Q: An arginine sits between two prolines in a loop of this target, the Ig-like C1-type domain of the chicken class I histocompatibility antigen F10 alpha chain. How does an 86-residue minibinder meet it?

Target sequence: PEVRVWGKEADGILTLSCRAHGFYPRPIVVSWLKDGAVRGQDAHSGGIVPNGDGTYHTWVTIDAQPGDGDKYQCRVEHASLPQPGLYSWE

Starting binder: GFEKEFILTEPDPNGRPLEFDSRLRAELTDSGRVRMSERHVLVADPSRVLSMTYTVSRDQAVEQAKTLVQDDALREEVIRAIRELQ

This is the structural model for those sequences.
């Protein structure tokens, strides 16, 4: 999968987004970590969306404190990856 | 809620087909949304387990079932079960 991480600050909240795009097969896990610890309970996902060309995309967001963006990593697990991928904003 | 097990097969024209032993669990939350839990175990390497939980509207849950369940009869059964969740 192609993975992008970005953030948006609004109203005292930093919303971090992690998007995995172009992956096949459909099963995938996208997780947010803070300081290496999974924060799945605070994350929001809209499920897995087909792209129309046989591949899929998904994204997962988490609400964080402004200034904490460097403490978060997006972890992606997929059959195409021999080990989980870790991705940071910046 | 309900739980359904099925086989997910993802053909690969340049390699071995990928088969998963898959399970979908769906339950209605207090907000009227559906909590969907997916567990996929790769048949060729059962140490590779992929589990994902997400909460979406009932209509979005139906859309997820359409991409997840490949057998026509089972897919319709799952969609009906989602629509009848209490």
């Amino acid at each position: 999968p192609e993975v992008r991480v970005w953030g948006k600050e609004a109203d005292g909240i930093l919303t971090l987004s992690c998007r995995a795009h172009g992956f096949y097969p459909r099963p995938i896990v996208v997780s947010w970590l803070k300081d290496g610890a999974v924060r799945g309970q605070d994350a929001h996902s809209g499920g897995i969306v087909p792209n129309g060309d046989g591949t899929y995309h998904t994204w997962v967001t988490i609400d964080a404190q402004p200034g904490d963006g460097d403490k978060y990593q997006c972890r992606v697990e997929h059959a195409s990856l021999p080990q989980p991928g870790l991705y940071s904003w910046e | 809620g309900f739980e359904k097990e099925f086989i997910l097969t993802e053909p690969d024209p340049n390699g071995r087909p990928l088969e998963f032993d898959s399970r979908l669990r769906a339950e209605l939350t207090d907000s009227g949304r559906v909590r969907m839990s997916e567990r996929h175990v790769l048949v060729a390497d059962p140490s590779r387990v992929l589990s994902m939980t997400y909460t979406v509207s009932r209509d979005q849950a139906v859309e997820q079932a359409k991409t997840l369940v490949q057998d026509d009869a089972l897919r319709e059964e799952v969609i009906r079960a989602i629509r009848e969740l209490q």

A: That residue, target Arg26, forms a salt bridge with binder Glu38 and hydrogen bonds with binder Gln64 and Thr67. Every structure and effect described here comes from computational prediction, not measurement. Each variant is compared with the reference, the best design so far.

Q: What does H40D do in the binder's third strand?

A: Predicted binding is essentially unchanged. Aspartate rests against target Pro27 as histidine does, suggesting that this contact needs no ring. His40 stays.

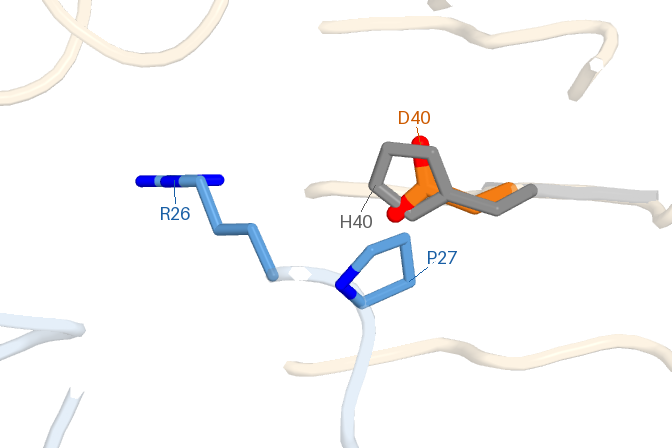
H40D beside target Arg26 and Pro27, with the old side chain gray, the new one orange and target residues blue. In every panel, a dashed line is a polar contact in that particular model; the discussion ignores those that don't recur across predictions.

Q: And R48V, in the fourth strand?

A: Computed binding goes down sharply. Binder Arg48 hydrogen-bonds to the backbone of target His78 and Leu81, which valine's side chain cannot do. That may explain the drop, but the variant has no reliably modelled position on the target.

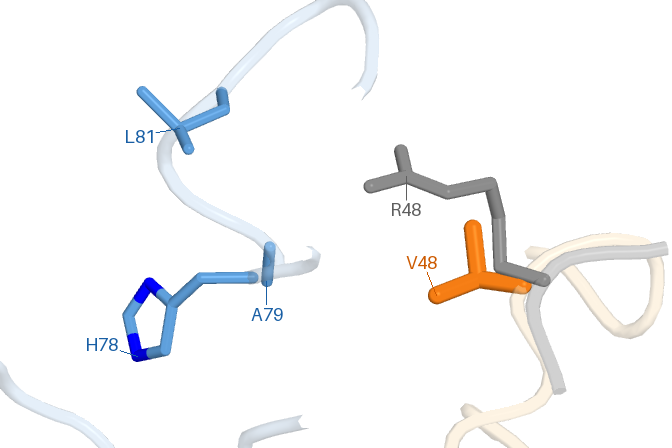
R48V with target His78, Ala79 and Leu81.

Q: How about H40A together with T67R, in the first helix?

A: The pair leaves predicted binding about level and is not kept. Ala40 still touches target Pro27, while Arg67 keeps threonine's contact with target Pro50 but loses its hydrogen bond to Arg26.

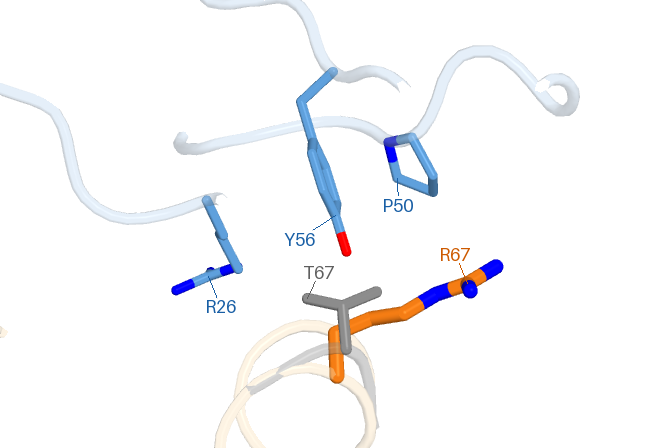
T67R with target Arg26, Pro50 and Tyr56.

Q: What happens when H40Y accompanies the loop substitution P11L?

A: Together they are predicted to impair binding. In the reference, Pro11 grazes target Tyr24 and His40 lies against target Pro27. The variant's placement is too uncertain to describe new contacts, and neither substitution can be blamed alone.

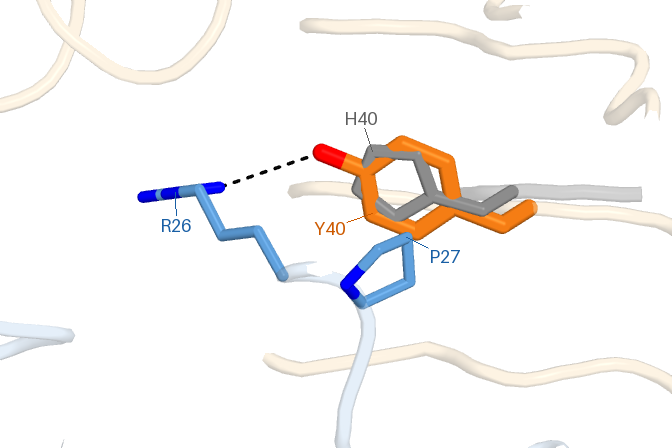
H40Y near target Arg26 and Pro27.

Q: What about Q64I, in the first helix?

A: Predicted binding is greatly reduced, and no dependable arrangement of the complex emerges. Gln64 hydrogen-bonds to target Arg26 and to the backbone of Ile48, a residue it also leans on. Isoleucine has no amide to supply those bonds, a likely reason for the loss.

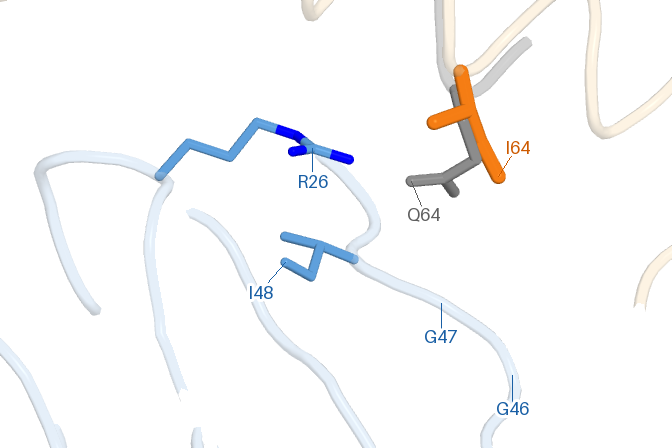
Q64I among target Arg26, Gly46, Gly47 and Ile48.

Q: And L50Y, in the fourth strand?

A: Computed binding goes up, and this variant becomes the reference. Leucine touches target Pro27, Val29 and Glu77. Tyrosine keeps these, adds Ile28, His78 and Ala79, and hydrogen-bonds to the Ala79 backbone. Its broad ring seems to span the two target segments better.

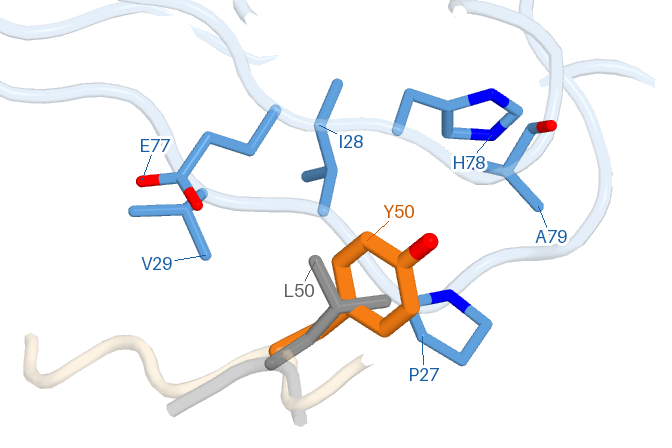
L50Y with target Pro27, Ile28, Val29, Glu77, His78 and Ala79.

Q: Further along that strand, what does Y54S do?

A: It is predicted to impair binding, so Tyr54 stays. Tyrosine covers target Ser45 and Gly47, whereas serine reaches only Ser45, and binder Gln64 also loses its bond to target Arg26. Glycine leaves the backbone exposed, which plausibly suits a flat ring.

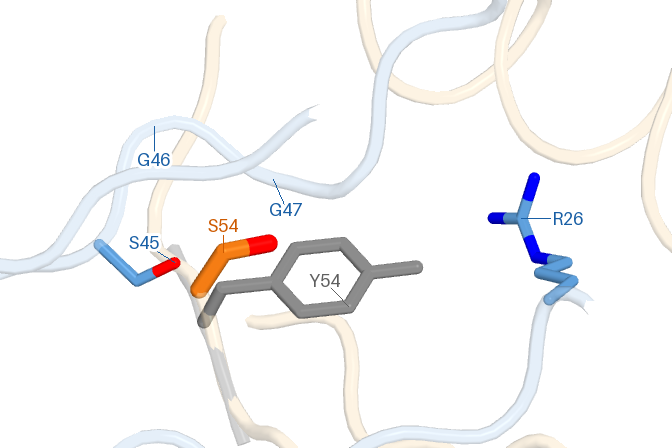
Y54S with target Arg26, Ser45, Gly46 and Gly47.

Q: What comes of P11G?

A: Predicted binding is slightly improved, and Gly11 is carried forward. Where proline only brushes target Tyr24, glycine forms a backbone hydrogen bond with it. Removing proline's rigid ring may let the loop settle into that geometry.

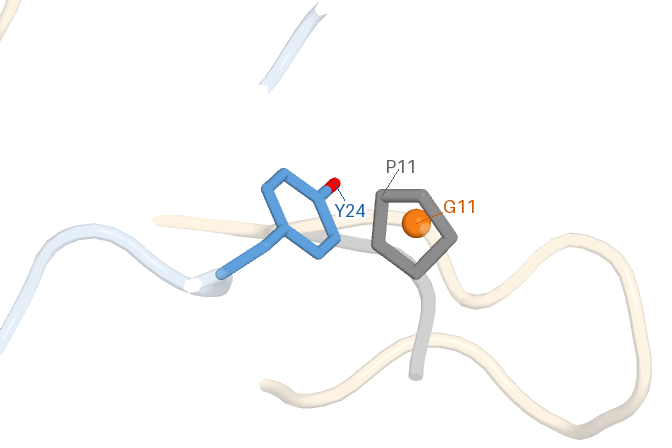
P11G next to target Tyr24.

Q: How does H40F fare?

A: Computed binding goes down a little, so histidine remains. Both side chains lie on target Pro27, while binder Met52 shifts from target Ile48 to Ile28 and Val29. The contacts offer no clear explanation.

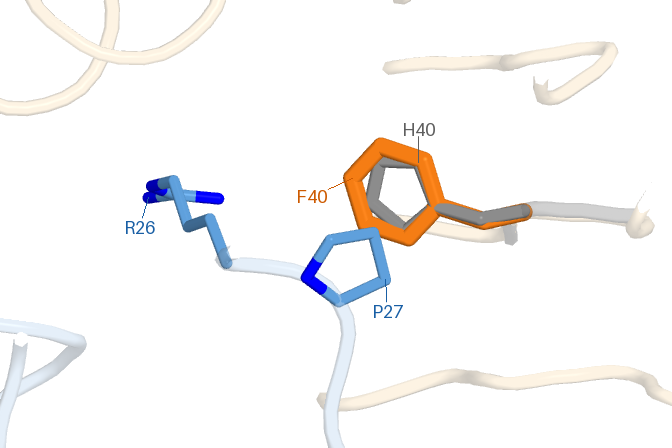
H40F beside target Arg26 and Pro27.

Q: What about reversing a charge in the second strand, with D21R?

A: Predicted binding holds steady, and the reference stands. Neither residue makes a lasting contact with the target, which probably explains why the charge matters little.

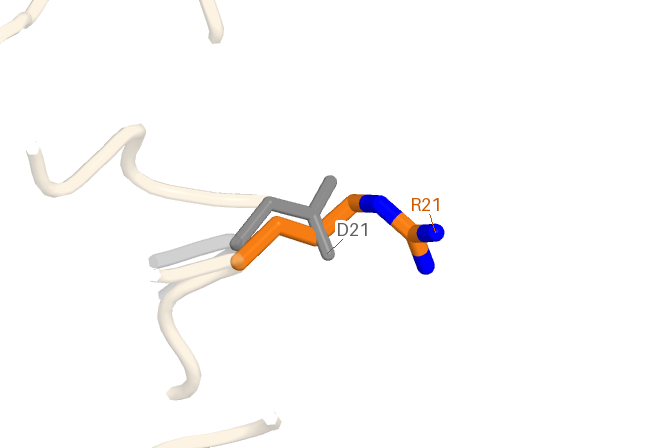
D21R, with no target residue near enough to draw.

Q: And E10I, in the first strand?

A: There is no appreciable change in computed binding, and Glu10 stays. Isoleucine keeps the packing against target Tyr24 and Pro25 but gives up the hydrogen bond to Tyr24, as does binder Gly11. Packing may count for more than those bonds here.

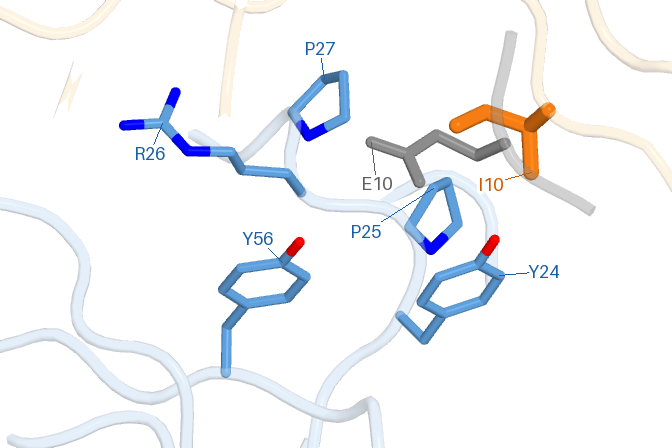
E10I with target Tyr24, Pro25, Arg26, Pro27 and Tyr56.

Q: What does removing a hydroxyl with Y50F do?

A: Predicted binding is about the same. Phenylalanine touches the same target residues without the hydrogen bond to Ala79, suggesting that the ring provides the advantage over leucine. The reference keeps Tyr50.

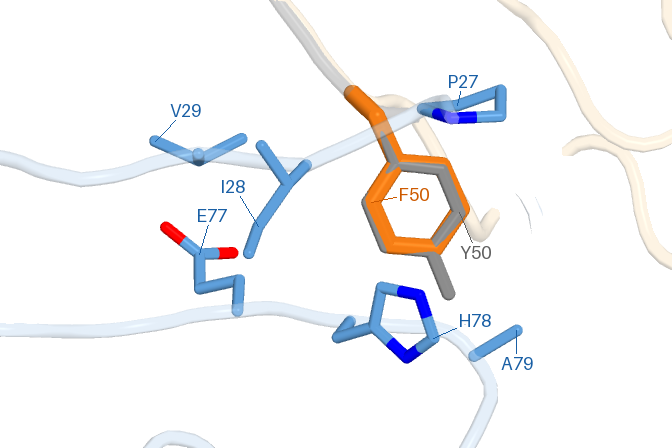
Y50F with target Pro27 to Val29 and Glu77 to Ala79.

Q: Suppose L8F, in the first strand, is combined with D21R?

A: The pair is predicted to improve binding, and both enter the reference. Leu8 touches only target Pro27, while Phe8 also reaches Arg26. Binder Glu10 trades its hydrogen bond to target Tyr24 for bonds to Tyr56 and the Arg26 backbone. Arg21 still has no stable target contact and is neutral alone, so the larger ring at position 8 is the likely cause.

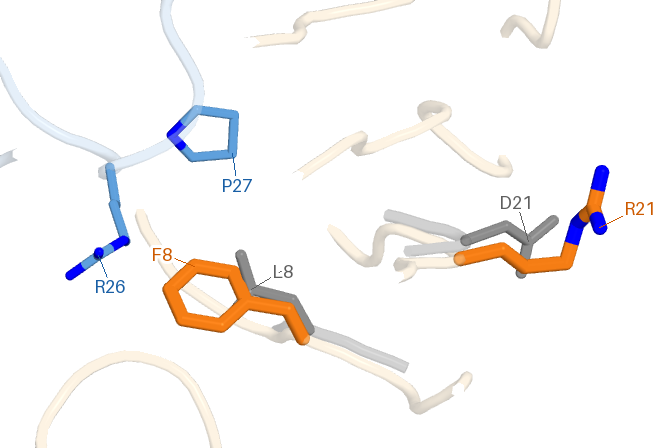
L8F and D21R, with target Arg26 and Pro27.

Q: How does Y50F behave in this reference?

A: Again, computed binding hardly moves, and Tyr50 stays. Here tyrosine already lacks its bond to target Ala79. Phenylalanine keeps its packing and also touches Ala79, so either ring appears to serve.

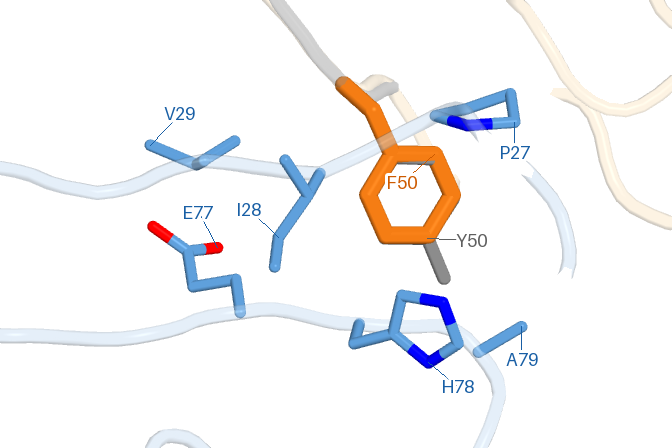
Y50F in the Phe8 background, with target Pro27 to Val29 and Glu77 to Ala79.

Q: What about the neighboring substitution S51P?

A: Predicted binding is reduced, and serine is retained. Ser51 only skims target Ile28 and Val29. Proline presses on Val29, but binder Met52 loses target Val29 and Val30 and picks up Ile48. Proline restricts the backbone and lacks an amide hydrogen, so it may distort the fourth strand.

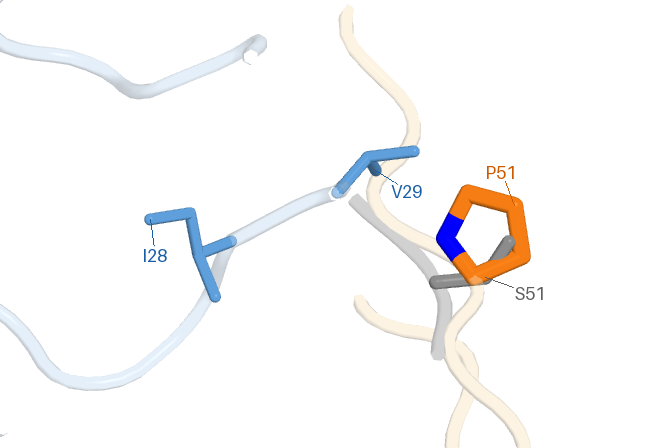
S51P near target Ile28 and Val29.

Q: And L18W, in the second strand?

A: Computed binding goes down. Tryptophan keeps leucine's contact with target Pro25 and adds Ala79, but binder Met52 loses target Ile28, Val29 and Val30. The bulky ring may tilt the binder, gaining contact in one place at the expense of another.

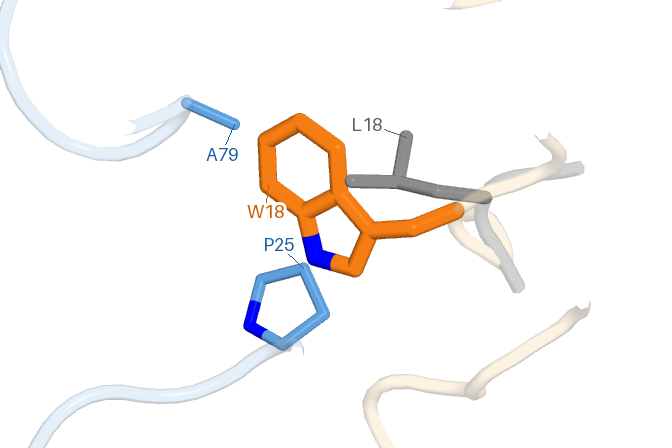
L18W with target Pro25 and Ala79.

Q: Which design comes out best overall?

A: The one carrying L8F, P11G, D21R and L50Y. Its predicted binding is greatly improved over the start, with moderate confidence in the modelled interface.

Final binder: GFEKEFIFTEGDPNGRPLEFRSRLRAELTDSGRVRMSERHVLVADPSRVYSMTYTVSRDQAVEQAKTLVQDDALREEVIRAIRELQ

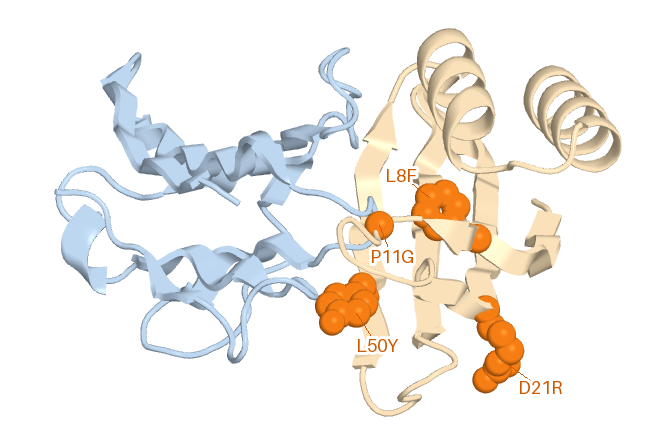
The final complex, with the target pale blue, the binder pale orange and side chains that differ from the start as orange spheres.

Q: What does this target want from a binder, then?

A: The predictions favor aromatic packing around a polar center at target Arg26. On the binder, that means Phe8 against Arg26 and Pro27, tyrosine or phenylalanine at 50 spanning the target's Pro27 and His78 regions, and Tyr54 over target Ser45 and Gly47. Binder Gln64 supplies an amide linking Arg26 to the target backbone, and Glu38 supplies the opposite charge, though no variant tests it. Hydrophobic Leu18, Phe20 and Met52 extend the binder's packing, and glycine at 11 helps slightly.

Binder position 10 tolerates isoleucine, 21 either charge, and 40 smaller residues. The predictions disfavor isoleucine at 64, serine at 54, proline at 51, tryptophan at 18 and, mildly, phenylalanine at 40. They also favor arginine over valine at 48 in the starting design, although its backbone bonds do not persist in the final model.